User: A glutamine on one of the target's helices lies against both the framework and CDR3 of my starting nanobody. The target is the Rap1a immunity protein domain-containing protein from Sphingobium.

Target sequence: MFETGATLLAKCRNKAPEYALACTAYVVGVVDGIRKDVFIGRARPVCWPDSMSAVEARRLTVAYLERWPDQRSAPASVLVSVALNERWPCQK

Starting nanobody: QVQLQESGGGLVQAGGSLRLSCVASGRTDGLYYRVWFRQAPGKERKFVAAIIGRSIEYAESVKGRFTISRDNAKNTVHLQMNSLKPEDTAVYYCHSVDGDVGKNYWGKGTQVTVSS

This is the structural model for those sequences.
């Protein structure tokens, strides 16, 4: 894995434009990777709207990482998924 | 409501093996991942391994020694821990999120102690 929650959050908190780009690019890459895994049947469906923006996905990811410091050592890709599923749970 | 219950912890000598289990009960249809964390005394809780659908991730410190697996029929995730070292000593916690309601669930933990 390339990013943990901690390393991703550090990039997302950095005010330099290259880190803002790195933060957003990582989050979008994970979203696309998960949607690919759903498409090929390697993951359960997600209920994230097709209209979800990169800005919104990043915002939700950062908010989740800020709220749960005890989870930050986990792979950032897991935490992106968890953050978005918290916002758009599939049911019940 | 979901409850996560860990078992299989204990005392083992270095080089030994243990198999942890995390059983999920209650409304489990929305649980599509299980994550193991561990916490040594006085330390922060650290990621160990995750299973998400068919994808598996390990912390670098346990890669090659630990294996995570899932038994969907029993709503159980296992962590096979081989070649145990004293630095593996910790309380091991099972964690999941209910994808249906977005809630975080933690087990109470199971103690693993690895002696020299």
């Amino acid at each position: 894995m390339f990013e943990t929650g901690a390393t991703l959050l550090a990039k997302c908190r950095n005010k330099a434009p290259e880190y803002a780009l790195a933060c957003t690019a990582y989050v979008v890459g994970v979203v696309d990777g998960i949607r690919k895994d759903v498409f090929i049947g390697r993951a359960r469906p997600v209920c994230w709207p097709d209209s979800m923006s990169a800005v919104e996905a990043r915002r939700l990811t950062v908010a989740y990482l800020e709220r749960w410091p005890d989870q930050r050592s986990a792979p950032a890709s897991v935490l992106v998924s968890v953050a978005l599923n918290e916002r758009w749970p599939c049911q019940k | 409501q979901v409850q996560l219950q860990e078992s299989g912890g204990g005392l083992v000598q270095a080089g030994g093996s243990l198999r942890l289990s995390c059983v999920a009960s209650g409304r489990t249809d929305g649980l599509y991942y299980r994550v193991w964390f561990r916490q040594a005394p006085g330390k922060e809780r650290k990621f160990v391994a995750a299973i998400i659908g068919r994808s598996i991730e390990y912390a670098e410190s346990v890669k090659g020694r630990f294996t995570i697996s899932r038994d969907n029929a029993k709503n159980t995730v296992h962590l096979q821990m081989n070649s145990l070292k004293p630095e593996d000593t910790a309380v091991y916690y099972c964690h999941s999120v209910d994808g249906d309601v977005g809630k975080n669930y933690w087990g109470k933990g199971t103690q693993v102690t690895v002696s020299s």

Model: That is the target's Gln71, numbering each chain sequentially rather than by an antibody scheme. All structures and binding effects here are computed, not measured. Each candidate is compared with the baseline, the best design so far.

User: Predict the outcome of glycine 102 to lysine with asparagine 104 to methionine, in CDR3. Gly102 grazes target Glu86; Asn104 hydrogen-bonds to target Tyr64 and Gln71.

Model: Complex formation is predicted to be strongly disfavoured, and no reliable pose emerges. Methionine cannot replace those hydrogen bonds, though either swap could be responsible.

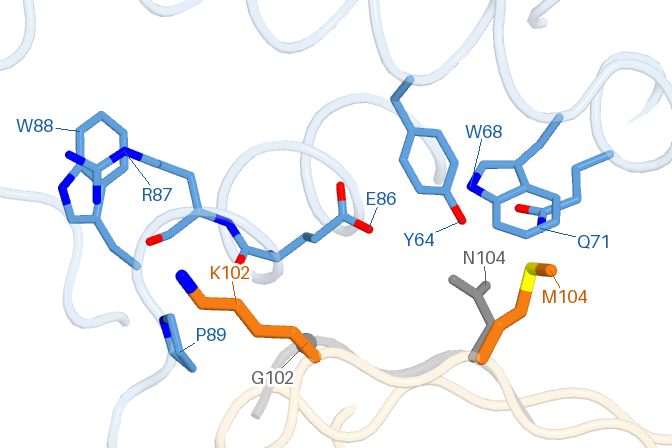
Glycine 102 to lysine and asparagine 104 to methionine, overlaid on the earlier pose, with old side chains gray, new ones orange and target residues, including Tyr64, Gln71 and Glu86, blue. Each close-up shows one of several predicted models, with close polar atoms joined by dashes; the text follows the consensus of the predictions, so the two can differ.

User: What's the verdict on asparagine 104 to histidine alone, at that same Tyr64 and Gln71 contact?

Model: Unfavourable, with weaker predicted binding and an uncertain pose. Histidine is polar too, so asparagine's size and geometry probably matter.

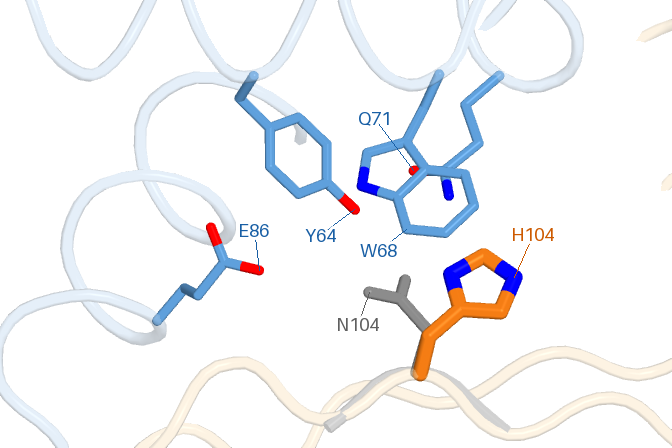
Asparagine 104 to histidine, overlaid on the earlier pose near target Tyr64 and Gln71.

User: Is arginine 54 to glycine with valine 101 to threonine favourable? Arg54, in CDR2, hydrogen-bonds to target Gly41's backbone; Val101, in CDR3, has no stable contact.

Model: It looks neutral in the predictions. Gly54 skims target Arg42 and Thr101 stays free, so that hydrogen bond seems dispensable.

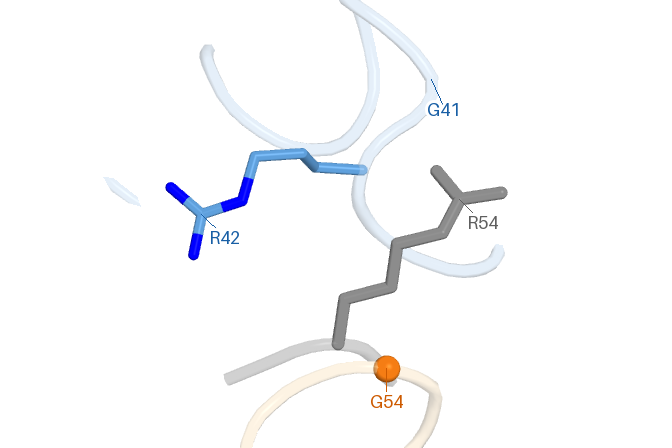
Arginine 54 to glycine, near target Gly41 and Arg42.

User: Predict arginine 34 to asparagine with glycine 99 to arginine. Arg34, in CDR1, makes no lasting contact; Gly99, in CDR3, brushes target Asn85 and Pro89.

Model: Complex formation is predicted to be strongly favoured, and this becomes the baseline. Arg99 lies against target Arg44 and Asn85 and hydrogen-bonds to the backbone of Arg44 and Pro45, perhaps outweighing the like charges. Binder Tyr33 gains hydrogen bonds to target Ser81 and Asn85, while binder Arg54 leaves Gly41 for Arg42's vicinity. Asn34 makes no contact but could contribute indirectly.

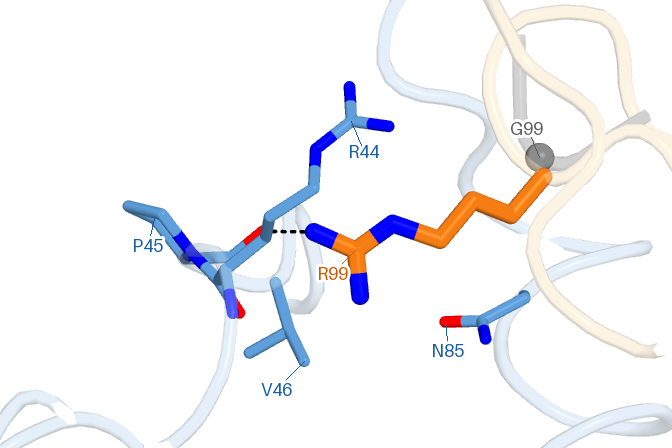
Glycine 99 to arginine, near target Arg44, Pro45 and Asn85.

User: What's the verdict on tyrosine 32 to glutamate? This CDR1 tyrosine now rests on target Arg44.

Model: Favourable: predicted binding improves, and the swap joins the baseline. Glu32 forms a salt bridge with Arg44, plausibly useful with the binder's positive Arg99 also nearby.

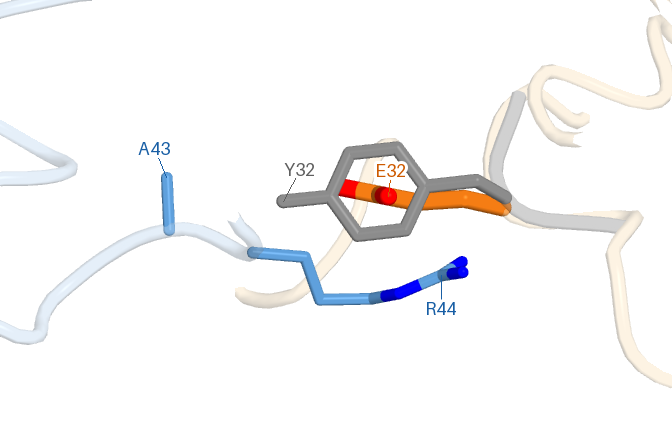
Tyrosine 32 to glutamate, near target Ala43 and Arg44.

User: Is glutamate 32 to aspartate with tyrosine 33 to isoleucine favourable? Glu32 has that bridge; Tyr33 covers target Val78, Ser81 and Val82, hydrogen-bonding to Ser81.

Model: Strongly unfavourable, as modelled. Asp32 hardly reaches Arg44, Ile33 keeps only Val82, and binder Asn104 loses its bond to target Gln71. Both replacements may be too short.

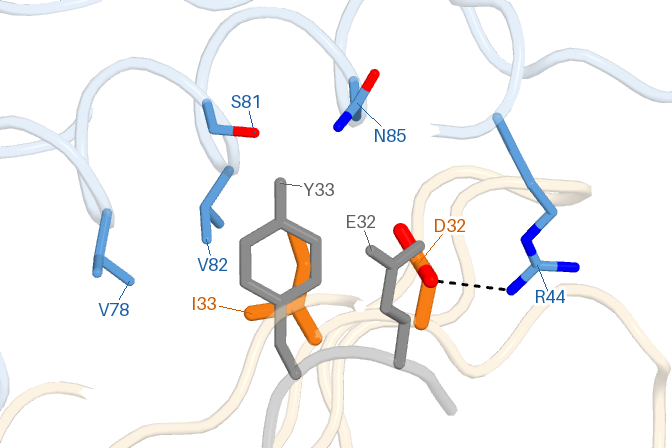
Glutamate 32 to aspartate and tyrosine 33 to isoleucine, near target Arg44, Ser81 and Val82.

User: Predict serine 55 to aspartate with valine 97 to phenylalanine. Ser55, in CDR2, has no regular partner; Val97, in CDR3, touches target Val82.

Model: Complex formation is predicted to be strongly favoured, so both enter the baseline. Asp55 forms a salt bridge with target Arg42, and Phe97 spreads across target Val82, Asn85 and Glu86. Charge pairing and broader packing may both help.

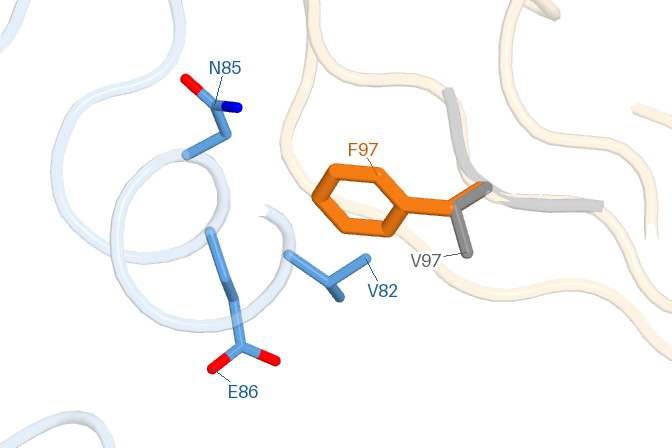
Valine 97 to phenylalanine, near target Val82, Asn85 and Glu86.

User: What's the verdict on tyrosine 33 to phenylalanine with aspartate 100 to serine? Tyr33 hydrogen-bonds to target Ser81 and Asn85. Asp100, in CDR3, pairs with target Arg44 and bonds backbone-to-backbone with Gln91.

Model: Unfavourable, with weaker predicted binding. Phe33 retains packing on target Val78 and Val82 but has no hydroxyl for hydrogen bonding. Ser100 only skims the target's tail, and binder Glu32 also loses its salt bridge. These polar losses probably add up.

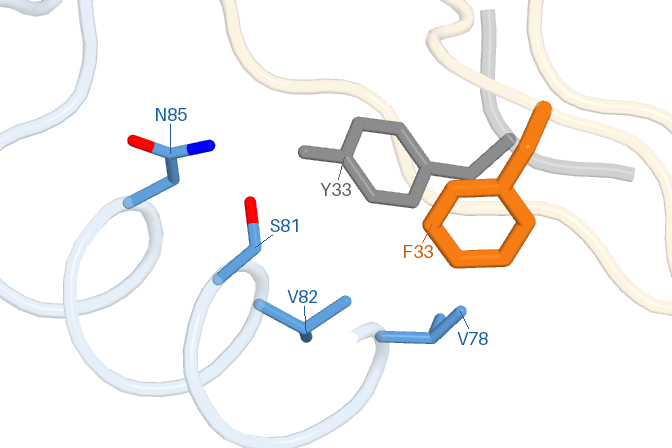
Tyrosine 33 to phenylalanine, near target Val78, Ser81, Val82 and Asn85.

User: Is arginine 27 to phenylalanine with glycine 102 to lysine favourable? Arg27, in CDR1, hydrogen-bonds to target Lys92's backbone; Gly102 grazes target Asn85, Glu86 and Pro89.

Model: It is predicted to be very unfavourable. Phe27 loses contact, Lys102 presses on Glu86 and Pro89 without a salt bridge, and binder Asp100 loses its bond to target Gln91. Either swap might loosen the hold on the target's tail.

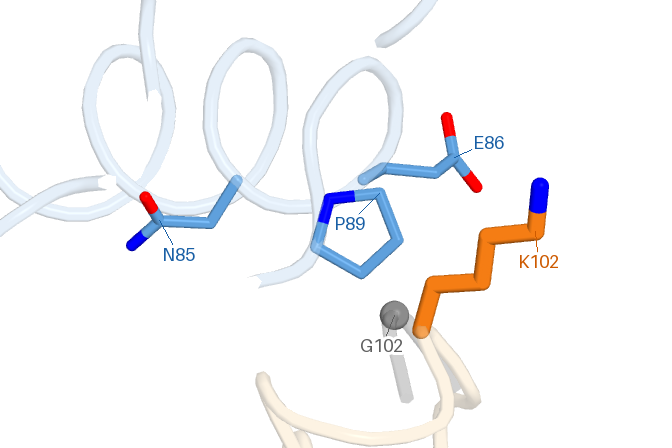
Glycine 102 to lysine, near target Asn85, Glu86 and Pro89.

User: Predict phenylalanine 97 to threonine, where the ring spans target Val82, Asn85 and Glu86.

Model: Complex formation is predicted to be disfavoured. Thr97 reaches only Val82, and binder Glu32 and Asp100 lose their bridges to target Arg44. The ring may both cover the helix and steady neighbouring contacts.

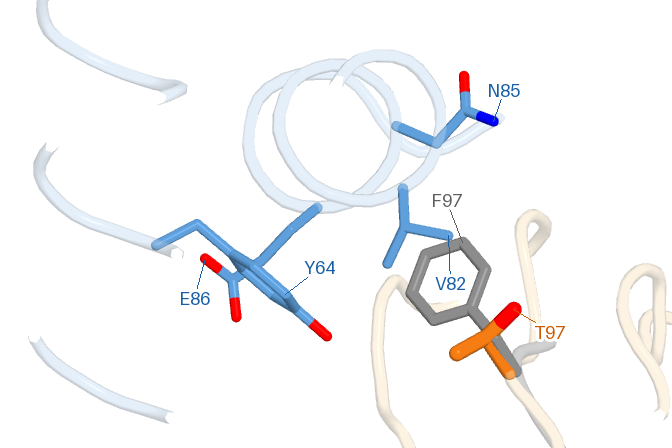
Phenylalanine 97 to threonine, near target Val82, Asn85 and Glu86.

User: What's the verdict on arginine 54 to histidine? Arg54 sits near the like-charged target Arg42.

Model: Neutral: predicted binding is about the same, and the baseline stays. His54 just brushes Arg42, suggesting that any repulsion costs little.

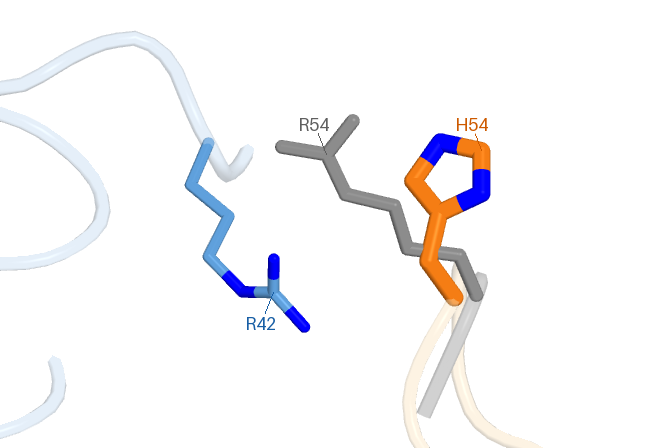
Arginine 54 to histidine, near target Arg42.

User: Is histidine 95 to leucine with phenylalanine 97 to isoleucine favourable? His95, in CDR3, hydrogen-bonds to target Gln71; Phe97 covers target Val82, Asn85 and Glu86.

Model: Unfavourable in the predictions. Leu95 merely leans on Gln71, binder Asn104 loses its bond there too, and Ile97 touches only Val82. Lost hydrogen bonds and reduced coverage could each contribute.

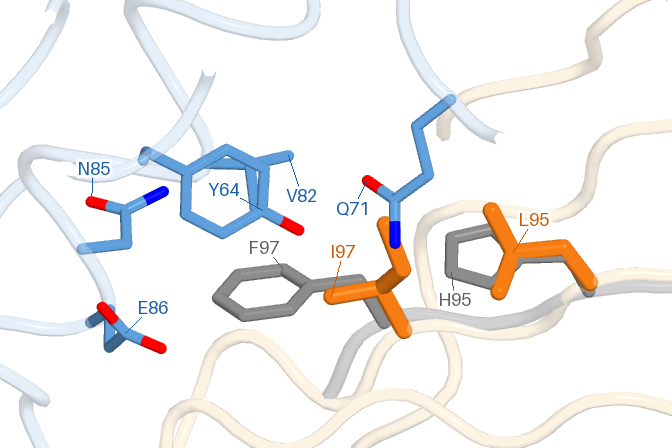
Histidine 95 to leucine and phenylalanine 97 to isoleucine, near target Gln71 and Val82.

User: Predict glutamate 32 to tyrosine, putting the original residue where the salt bridge to target Arg44 is.

Model: It is predicted to leave complex formation roughly unaffected, so Glu32 stays. Tyr32 lies against Arg44 and hydrogen-bonds to its backbone. Binder Asp29 gains a bond to Arg44, while Asp100 loses its bridge. Glutamate's earlier advantage apparently depends on the surrounding design.

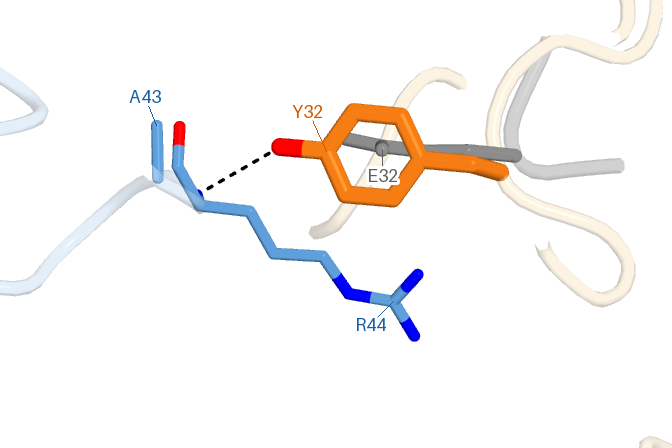
Glutamate 32 to tyrosine, near target Ala43 and Arg44.

User: What's the verdict on glutamate 57 to aspartate with phenylalanine 97 to lysine? Glu57, in CDR2, touches target Pro75; Phe97 lies on the helix around target Val82.

Model: Unfavourable, with much weaker predicted binding and no dependable pose. A charge against greasy Val82 is a plausible cause, though this pair cannot establish it.

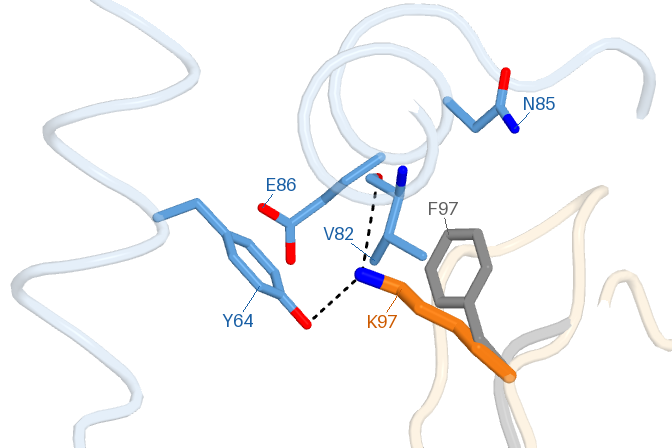
Phenylalanine 97 to lysine, near target Val82, Asn85 and Glu86.

User: Is glutamate 32 to tryptophan with arginine 54 to glutamine favourable? Glu32 pairs with target Arg44; Arg54 neighbours target Arg42.

Model: Unfavourable, as computed. Gln54 grazes Arg42, while Trp32 moves onto target Ser81 and Val82, and binder Tyr33 loses its hydrogen bonds. Since position 54 tolerates other swaps, tryptophan crowding Tyr33 is the likelier cause.

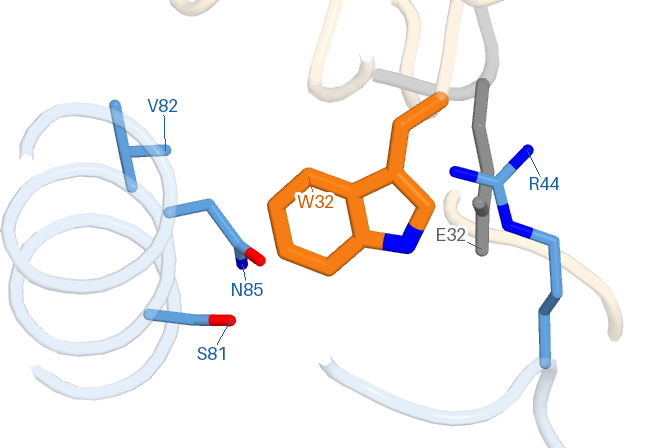
Glutamate 32 to tryptophan, near target Arg44, Ser81 and Val82.

User: Predict arginine 27 to glutamate with phenylalanine 97 to leucine. Arg27 holds target Lys92's backbone; Phe97 spans target Val82, Asn85 and Glu86.

Model: Complex formation is predicted to be strongly disfavoured. Glu27 finds no partner, and Leu97 keeps only Val82. Hydrophobicity alone seems not to replace the ring's reach, though losing Arg27 may matter too.

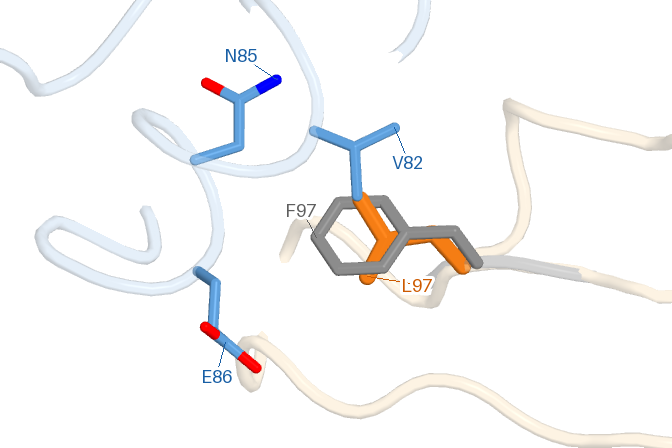
Phenylalanine 97 to leucine, near target Val82, Asn85 and Glu86.

User: What's the verdict on arginine 54 to lysine with glutamate 57 to aspartate? Arg54 is near target Arg42; Glu57 rests on target Pro75.

Model: Neutral, with predicted binding essentially unchanged, so the baseline stays. Lys54 makes no sustained contact, and Asp57 still meets Pro75. That tolerance points to Lys97 as the problem in the earlier Asp57 candidate.

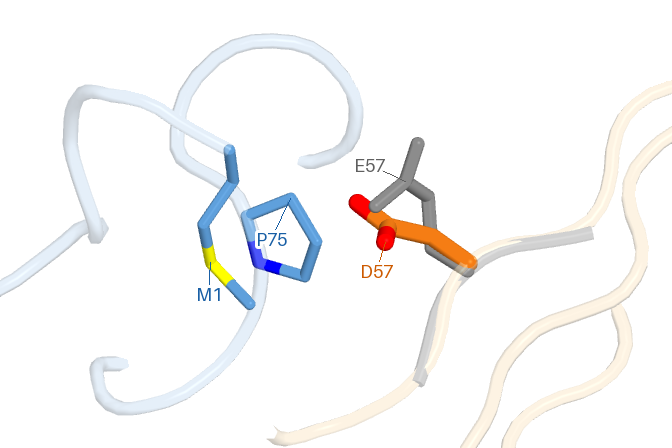
Glutamate 57 to aspartate, near target Met1 and Pro75.

User: Which design comes out best, and what does this target want?

Model: The best carries Glu32, Asn34, Asp55, Phe97 and Arg99, and is predicted to bind far better than the start, with a confidently modelled interface.

Final nanobody: QVQLQESGGGLVQAGGSLRLSCVASGRTDGLEYNVWFRQAPGKERKFVAAIIGRDIEYAESVKGRFTISRDNAKNTVHLQMNSLKPEDTAVYYCHSFDRDVGKNYWGKGTQVTVSS

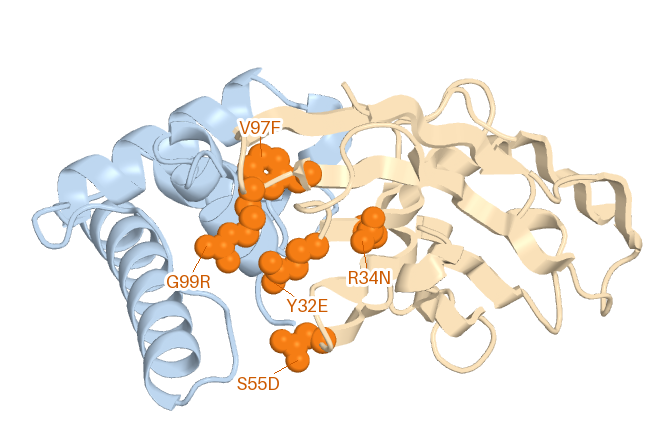
The final complex, with the target pale blue, the binder pale orange and changed side chains as orange spheres.

The predictions favour aromatic cover on the target helix from Val78 to Glu86, supplied by binder Phe97 and by Tyr33 with its hydrogen-bonding hydroxyl. Target Gln71 suits the polar His95 and Asn104, amid framework packing from Phe37 and Trp106.

At the target's Arg42 and Arg44 loop, they favour Asp55, Asp100 and glutamate or tyrosine at 32, with Arg99 reaching the backbone. Binder Arg27 and Gly102 look worth keeping near the target's tail, although neither is tested alone. Position 54 is tolerant, and 57 accepts either acid.

The predictions argue against smaller or charged residues at 97, replacing Asn104 or Tyr33, and crowding Tyr33 with tryptophan at 32.